Editing a nanobody against a HicB-like antitoxin

A phenylalanine sits on a short strand of this target, its large, flat ring set between a cysteine and a serine, with a glycine-containing loop on either side. The protein is the HicB-like antitoxin of toxin-antitoxin system domain-containing protein, and the binder edited against it was a nanobody of 119 residues. All structures and binding effects described here were predicted by computer, and none is an experimental finding.

The target sequence: MFIPAALHKDEHSAYGVTIPDLPGCFSCGDTVEEAVANARSAAYMHIDGMIEDGGFKNLAVSSIADLSQEPDYHGATWVMIEIDPAKISRQQIRFNVSWPQYLLDRVDEYTSANHETRSGFLAKAALLTMNQA

The starting nanobody: QVQLVESGGGLVQAGGSLRLSCAASGIIDSIRLSGWYRQAPGKERELVAGINIKRGSTYYADSVKGRFTISRDNAKNTVYLQMNSLKPEDTAVYYCAAMSLGGGNYFYWGQGTQVTVSS

The predicted pose of the binder on its target:
């Protein structure tokens, strides 16, 4: 999934990134590449903290058009940062499924051919299905 | 217009503790976020811990959770990183970072302080 991040640079500062949908999440770098890479790491750390505090329900994704009206983001360059939802929770939960054998065989053929696991395939398929508007 | 000065680095044996300090000076009224980064030899700089100056909420990398604590003293305009149960893999240059808000938002690094953990 992609979330908006505000990139800043002024003459007296390092390159910086803030993530409006994750209040308090920021990163710095001596280059844009460093600041953006650090922002992705900071985002995962921030989400983990929200989960530990019990306050994380869903990650809302704000509109850049709306965000750019806020004074805190005046003059920002906007970038989209990819967040892998499978990396949000560190706890792995096991559950059982019952499928027809022919379906499991097709899934195993696909995942073997694409160097995926059953678990990875299911997580991807679930996210694709849920993100169809 | 913000200067960040780190101190408290040094050599310590594994299992030991150090406390890093980051003193901010200059036009600091608008500083809202602070954090610590580290860079080990041959590796990229990574975020270790962050703190919201007003709200006090904190965030940690998995590699340091339970061992490191970020805190602040607003009277001294200083952010601390208490590092306990140090491991050789914690050896790095530690950098303080801060963000001020206002038109354009400003981001600052300190100069870095060396932490060396011997086995």
């Amino acid at each position: 999934m992609f979330i908006p991040a505000a990139l800043h640079k002024d003459e007296h500062s390092a390159y910086g990134v803030t993530i409006p949908d994750l209040p308090g999440c920021f990163s710095c770098g001596d280059t844009v590449e460093e600041a953006v890479a650090n922002a992705r790491s900071a985002a995962y750390m921030h989400i983990d903290g929200m989960i530990e505090d019990g306050g994380f329900k869903n990650l809302a994704v704000s509109s850049i058009a709306d965000l750019s009206q806020e004074p805190d983001y005046h003059g920002a360059t906007w970038v989209m940062i990819e967040i892998d939802p499978a990396k949000i929770s560190r706890q792995q939960i096991r559950f059982n499924v019952s499928w027809p054998q022919y379906l499991l065989d097709r899934v195993d053929e696909y995942t073997s051919a694409n160097h995926e696991t059953r678990s990875g395939f299911l997580a991807k398929a679930a996210l694709l299905t849920m993100n169809q508007a | 217009q913000v200067q960040l000065v780190e101190s408290g680095g040094g050599l310590v044996q594994a299992g030991g503790s150090l406390r890093l300090s980051c003193a901010a000076s200059g036009i600091i009224d608008s500083i809202r976020l602070s954090g610590w980064y580290r860079q080990a030899p041959g590796k990229e700089r990574e975020l270790v811990a962050g703190i919201n100056i007003k709200r006090g909420s904190t965030y940690y990398a998995d590699s340091v959770k339970g061992r490191f604590t970020i805190s602040r003293d607003n009277a001294k305009n200083t952010v601390y990183l208490q590092m306990n149960s140090l491991k050789p893999e914690d050896t790095a240059v530690y950098y303080c970072a801060a963000m001020s808000l206002g038109g354009g938002n400003y981001f600052y690094w300190g100069q870095g302080t060396q932490v060396t953990v011997s086995s």

Residues are numbered sequentially along each chain, with no antibody numbering scheme. A script chose the edits, and each trial was compared with the parent, meaning the best design up to that point. The starting nanobody could not be placed on the target with confidence, so its residues had no dependable contacts.

Trial 1 made Ala97Trp + Phe107His in CDR3, the nanobody's third binding loop, where neither residue had a known partner. Predicted engagement of the target waned. The variant also lacked a reliable pose, so nothing could be said about where either new ring went.

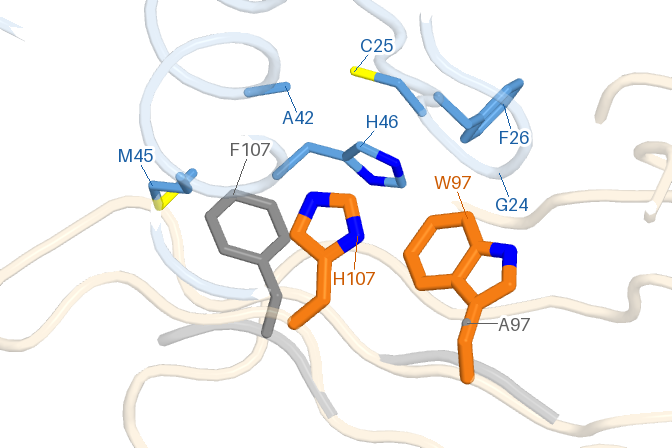
Ala97Trp + Phe107His near target Phe26, Met45 and His46, with the old binder laid onto the new pose, old side chains in gray, new ones in orange and target residues in blue. Here and below, any dashes link polar atoms that lie close in one sampled model; the text goes by what most predictions agree on, which may be fewer bonds.

Trial 2 put two branched, oily side chains into CDR3 with Gly104Ile + Phe107Ile, again at positions without established contacts. Basically, the pair pushed predicted binding downward. Losing a flexible glycine or an aromatic ring could have mattered, but the placement stayed too uncertain to tell.

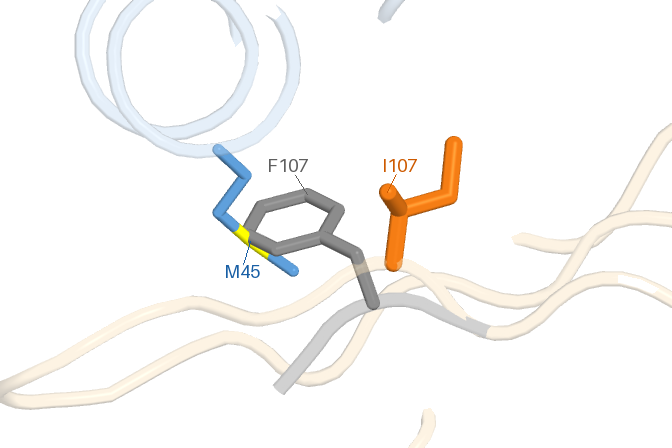
Phe107Ile and target Met45, with the old binder laid onto the new pose.

Trial 3 tried Asn105Glu alone, turning a neutral CDR3 amide with no known partner into an acid. The predicted effect on the target interaction was a probable impairment. No trustworthy pose emerged to explain it.

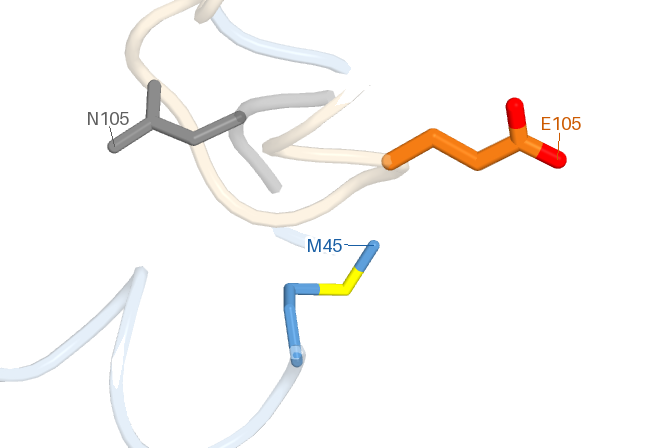
Asn105Glu and target Met45, with the old binder laid onto the new pose.

Trial 4 combined Arg32Asn + Ala97Trp, removing a positive charge from CDR1 and enlarging a small CDR3 residue, neither with defined contacts. The variant's modelled grip on the target loosened. It remained unplaced, and although Trp97 had now appeared in two weaker predictions, it had company both times.

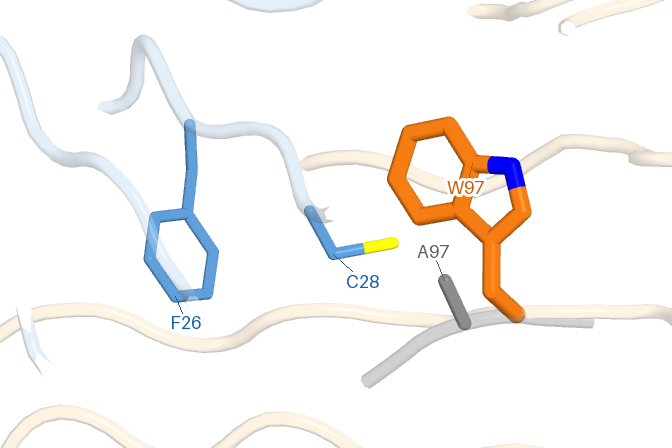
Ala97Trp with target Phe26 and Cys28.

Trial 5 looked at Gly103Ser + Phe107Leu, both in the still unplaced CDR3. The predicted call was reduced binding. Leucine kept the oily character of phenylalanine without its flat ring, but with no firm pose and a second edit present, the cause stayed open.

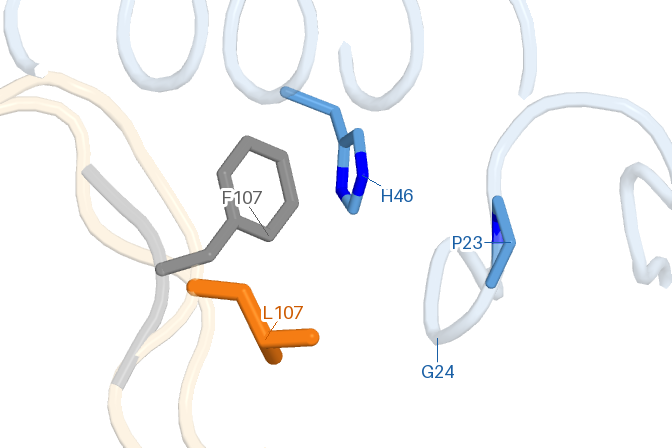
Phe107Leu near target Pro23, Gly24 and His46, with the old binder laid onto the new pose.

Trial 6 made Tyr108His, giving a smaller ring to a CDR3 position with no established contact. With this edit in the binder, expected binding went down. There was again no dependable interface from which to read a reason.

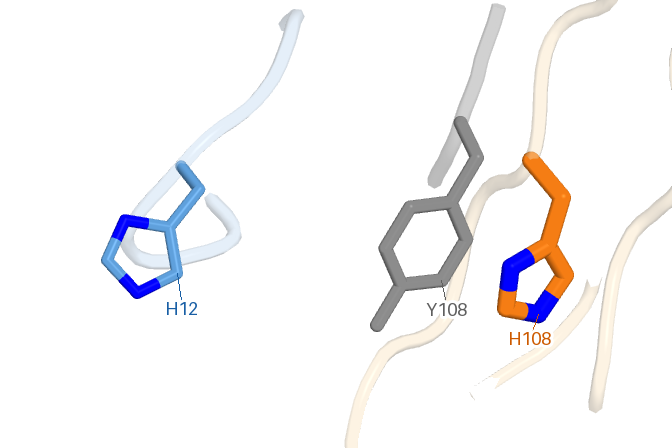
Tyr108His with target His12.

Trial 7 paired Tyr59Val + Gly104Lys, shrinking a CDR2 aromatic and adding a positive charge to CDR3, where neither old residue had a known partner. Computed engagement of the target weakened. The pose was still unresolved, and the starting sequence remained the parent.

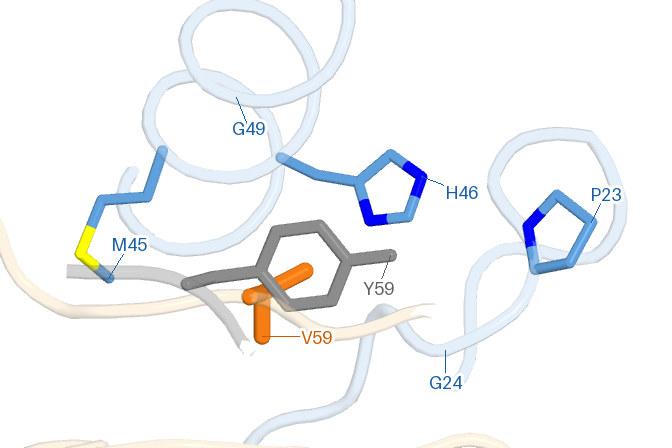
Tyr59Val with target Pro23, Gly24, Met45, His46 and Gly49.

Trial 8 made Asn105Leu, replacing the unplaced CDR3 amide with a hydrocarbon side chain of similar size. This pushed predicted binding sharply upward, and the variant became the parent. The nanobody now had a confident pose, with Leu105 resting against target His8. Since glutamate had done worse than asparagine here, the likely lesson was that this spot suited a nonpolar group, which can lie against a histidine ring without giving up hydrogen bonds to water.

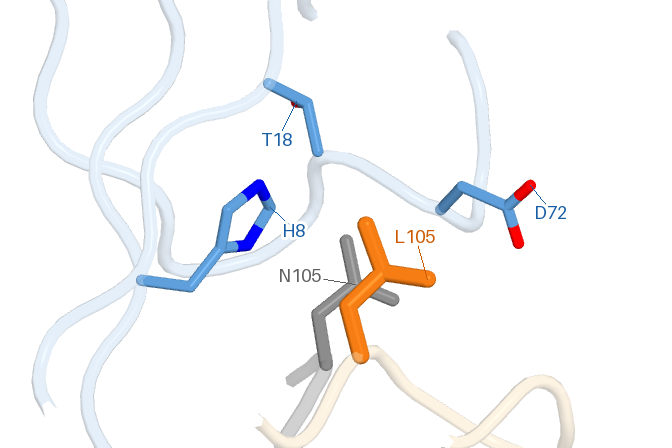
Asn105Leu with target His8, Thr18 and Asp72.

Trial 9 tested Tyr59Met + Met99Glu. In the parent, Tyr59 of CDR2 leaned on Met45 and His46 of a target helix, while Met99 of CDR3 lay against target Phe26. The prediction was a probable impairment, and a large one. The confident pose disappeared. Altering two packing residues at once may have been more than the interface could absorb, though neither edit could be singled out.

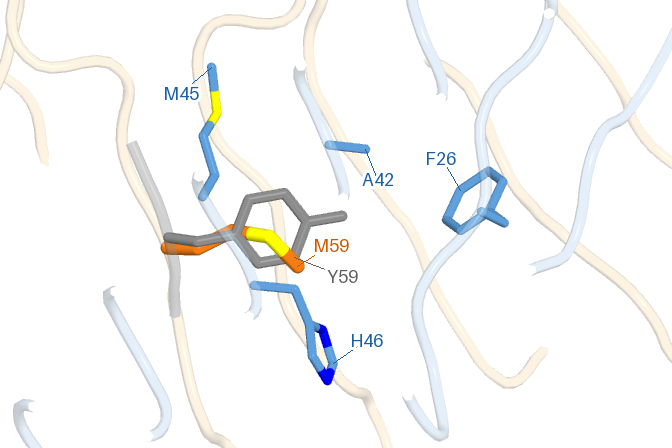
Tyr59Met with target Phe26, Ala42, Met45 and His46.

Trial 10 made Leu33Ala + Tyr59Met. Leu33, in CDR1, had no persistent contact with the target, and Tyr59 touched target Met45 and His46. The predicted grip tightened, and both edits were carried forward. Ala33 settled against target Gly24 and Phe26, while Met59 kept the tyrosine's helix partners. Binder Ala97 also reached Phe26 and Leu101 reached target Asp72 and Tyr73, although binder Asn52 lost its hold on His46 and Ile53 left Gly24. The smaller alanine plausibly let the nanobody sit closer to the phenylalanine, but the gain belonged to the pair.

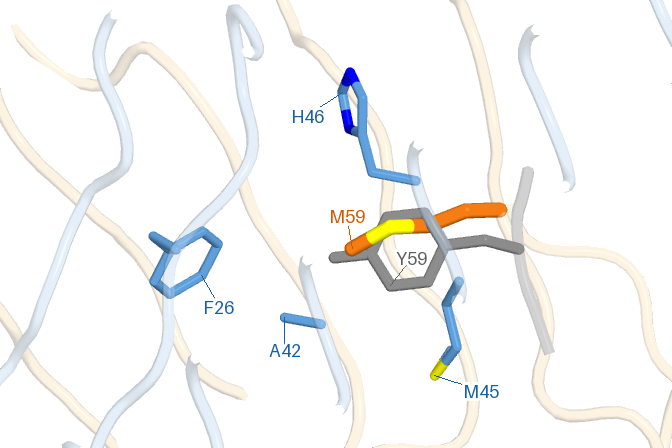
Tyr59Met with target Phe26, Ala42, Met45 and His46.

Trial 11 looked at Met99Glu by itself, at the CDR3 methionine that lay on target Phe26. The call was essentially no change in predicted binding, and the parent was kept. Glu99 still touched Phe26 and added a hydrogen bond to target Thr18, while binder Leu105 lost contact with His8. Glutamate's short hydrocarbon stem could apparently stand in for methionine, with the new bond perhaps offsetting the lost packing.

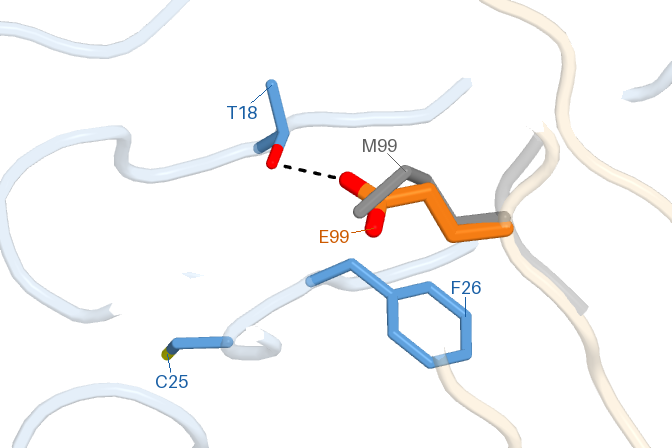
Met99Glu with target Thr18, Cys25 and Phe26.

Trial 12 made Ser34Trp + Phe107Tyr. Ser34 of CDR1 only grazed target Phe26. Phe107 lay across target Tyr15, Gly16, Val17, Thr18, Phe26 and Cys28, and its backbone hydrogen-bonded to that of Ala14. With these edits, expected binding went down. Trp34 still only brushed Phe26 despite its bulk. Tyr107 kept most of the old contacts and added hydrogen bonds to Thr18 and the Ala6 backbone, but binder Leu105 lost its packing on Ala6 and its backbone bond with target Asp72. The hydroxyl may have crowded the leucine, although the tryptophan could also have been responsible.

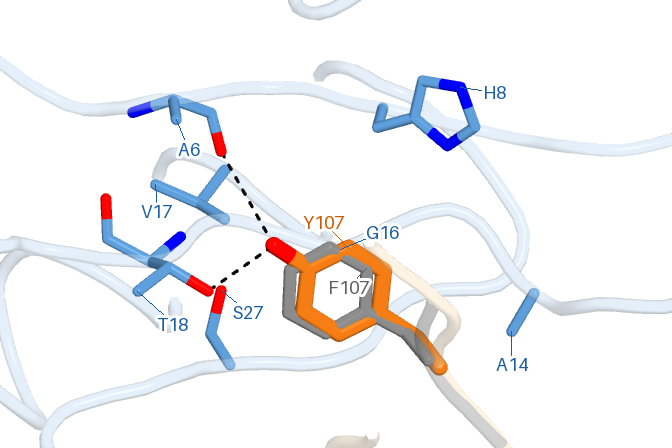
Phe107Tyr with target Ala6, His8, Ala14, Gly16, Val17 and Thr18.

Trial 13 changed CDR2 with Asn52Thr + Ser57Thr. Asn52 hydrogen-bonded to the backbone of target Pro23, and Ser57 had no lasting contact. Predicted engagement intensified, and this variant became the parent. Thr52 rested on target Gly24, while Thr57 packed against Gly49 and Met50 and hydrogen-bonded to Asp53. Binder Met99 also reached Gly24, and binder Asp62 no longer sat near the like-charged target Asp48. Threonine offers a methyl group beside its hydroxyl, which probably suited a surface where glycines leave room for a close approach.

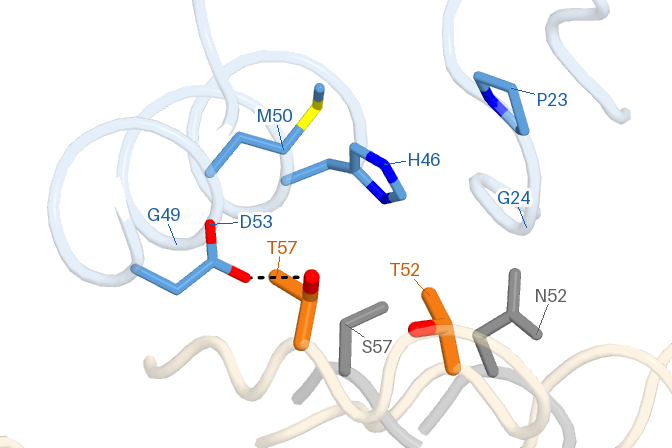
Asn52Thr + Ser57Thr with target Pro23, Gly24, Gly49, Met50 and Asp53.

Trial 14 made Thr57Asn at the CDR2 residue that touched target Gly49, Met50 and Asp53. Basically, it pushed predicted binding far downward. Asn57 held no steady contact and the pose shifted. Over in CDR3, Tyr106 left target Ser13, and Phe107 lost Tyr15 and its backbone bond to Ala14. Serine had not held this spot either, which suggested that hydrogen-bonding ability was insufficient without threonine's compact, branched shape.

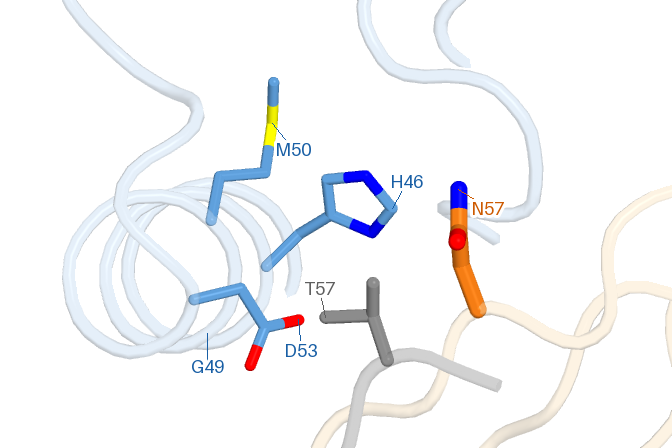
Thr57Asn with target His46, Gly49, Met50 and Asp53.

Trial 15 introduced two acids with Ser30Asp + Met99Glu. Ser30 of CDR1 had no stable partner, and Met99 now covered target Gly24 and Phe26. The model pointed to a severe impairment. Asp30 found no partner, Glu99 barely reached Phe26, and binder Tyr106 and Phe107 lost target Ser13 and Tyr15, respectively. Glu99 had been tolerated in an earlier parent, so the cost may have come from its changed surroundings, from Asp30, or from adding two negative charges near an acid-rich target.

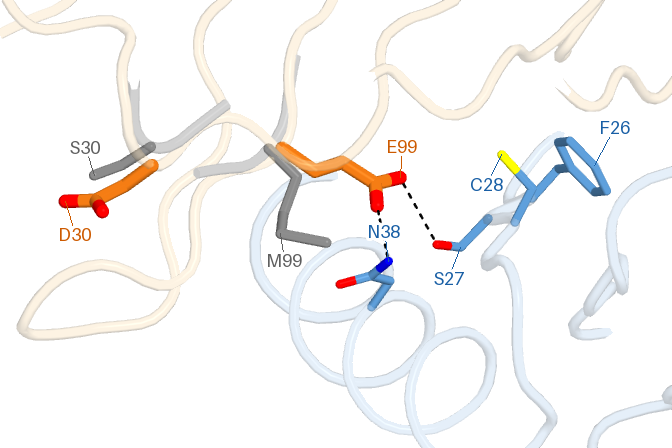
Ser30Asp + Met99Glu with target Phe26, Ser27, Cys28 and Asn38, the old binder laid onto the new pose.

Trial 16 made Ala97Gly + Ala98Asn at the base of CDR3, where Ala97 packed against target Phe26 and Ala98 just skimmed it. The modelled grip loosened greatly. Neither new residue kept a steady contact, and the nanobody shifted. Binder Ala33 left target Gly24, Tyr37 traded Asn38 for Cys28, and Thr57 left Gly49. New contacts from binder Met59 to Phe26 and Met99 to Gly16 did not compensate. The alanines had probably provided both a snug surface for the ring and a steady footing for the loop.

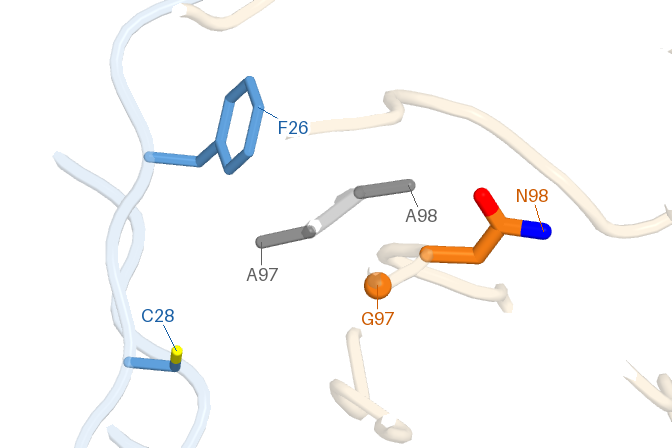
Ala97Gly + Ala98Asn with target Phe26 and Cys28.

Trial 17 looked at Leu105Pro + Phe107Met. Leu105 touched target Ala6, His8, Thr18 and Tyr73 and shared a backbone hydrogen bond with Asp72. Phe107 spanned target Ala14 through Thr18, plus Phe26 and Cys28, with its backbone bonded to Ser13 and Ala14. The predicted call was greatly reduced binding. No reliable pose survived. Proline restricts the backbone and has no amide hydrogen to donate, and methionine lacks a broad ring, so either could have unseated the loop.

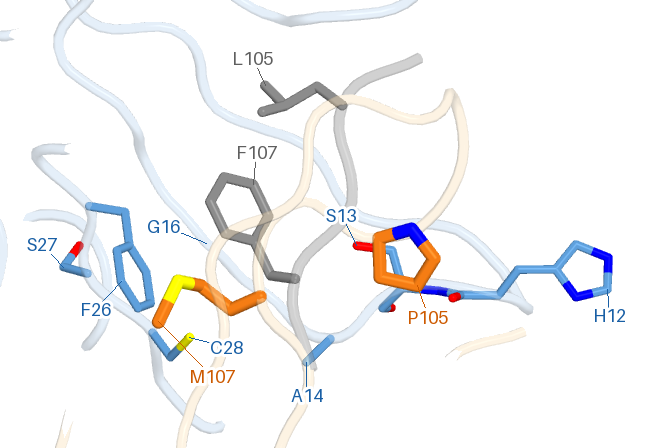
Leu105Pro + Phe107Met near target Ser13, Ala14, Gly16, Phe26 and Cys28, with the variant laid onto the earlier design's pose.

Trial 18 made Ala33Tyr + Phe107Ser. Ala33 sat against target Gly24 and Phe26, and Phe107 covered the patch from Ala14 to Thr18 along with Phe26 and Cys28. With this pair, expected binding fell steeply. The nanobody could no longer be placed with confidence. Tyrosine was probably too large for the alanine's space and serine too small for the phenylalanine's, though their effects were not separated.

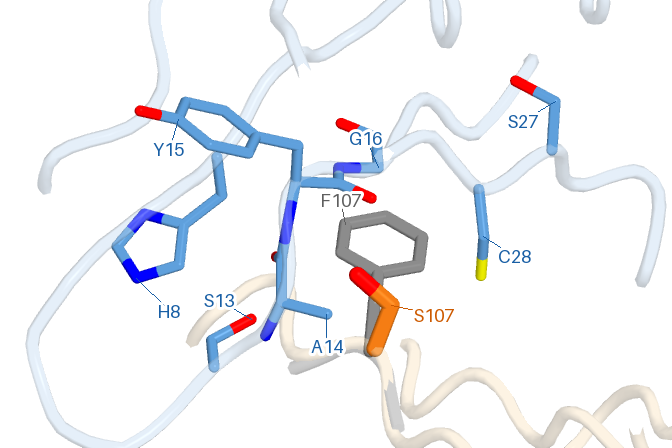
Phe107Ser near target Ala14, Tyr15, Gly16 and Cys28, with the variant laid onto the earlier design's pose.

The best design overall came from trial 13 and carried Leu33Ala + Asn52Thr + Ser57Thr + Tyr59Met + Asn105Leu. It had a confident modelled interface and was predicted to bind far better than the start.

Its sequence: QVQLVESGGGLVQAGGSLRLSCAASGIIDSIRASGWYRQAPGKERELVAGITIKRGTTMYADSVKGRFTISRDNAKNTVYLQMNSLKPEDTAVYYCAAMSLGGGLYFYWGQGTQVTVSS

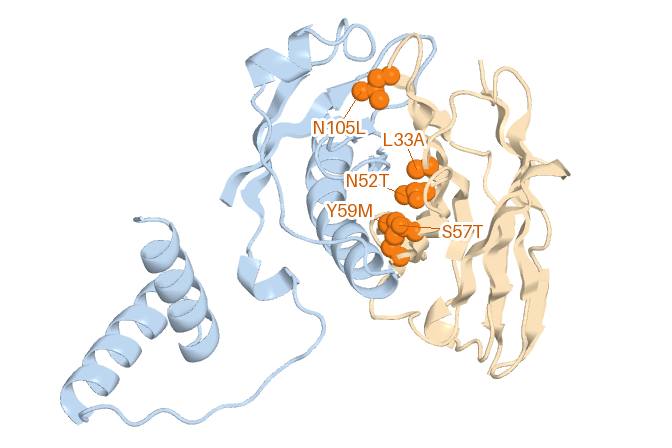
The whole final complex, with the target in pale blue, the binder in pale orange and the side chains that differ from the start as orange spheres.

The predictions favored a binder that surrounded target Phe26 with close-fitting nonpolar groups: alanines at 33 and 97, methionine at 99 and phenylalanine at 107. That last ring also covered the strand around target Gly16 while its backbone bonded to Ser13 and Ala14. Every variant that replaced it was predicted to bind less well, although each carried a second edit. Beside it, leucine at 105, facing target Ala6, His8, Thr18 and Tyr73, gave the clearest gain from a single edit.

On the target's helical side, the models favored threonine at binder position 57 against Gly49, Met50 and Asp53. Methionine at 59 suited Met45 and His46, and threonine at 52 suited Gly24, though each arrived with another edit. The unedited framework contributed too, with binder Tyr37 and Trp109 at target Cys28, Leu47 on Ala42 and Met45, and Arg45 in a salt bridge with Asp30.

The predictions argued against glutamate at 105, asparagine at 57 and histidine at 108. Less directly, they discouraged bulky rings at 33, 34 or 97, proline at 105, replacing the alanine pair at the base of CDR3, and adding acids at 30 and 99 together. Extra hydrogen bonds did not by themselves improve predicted binding when packing was lost nearby.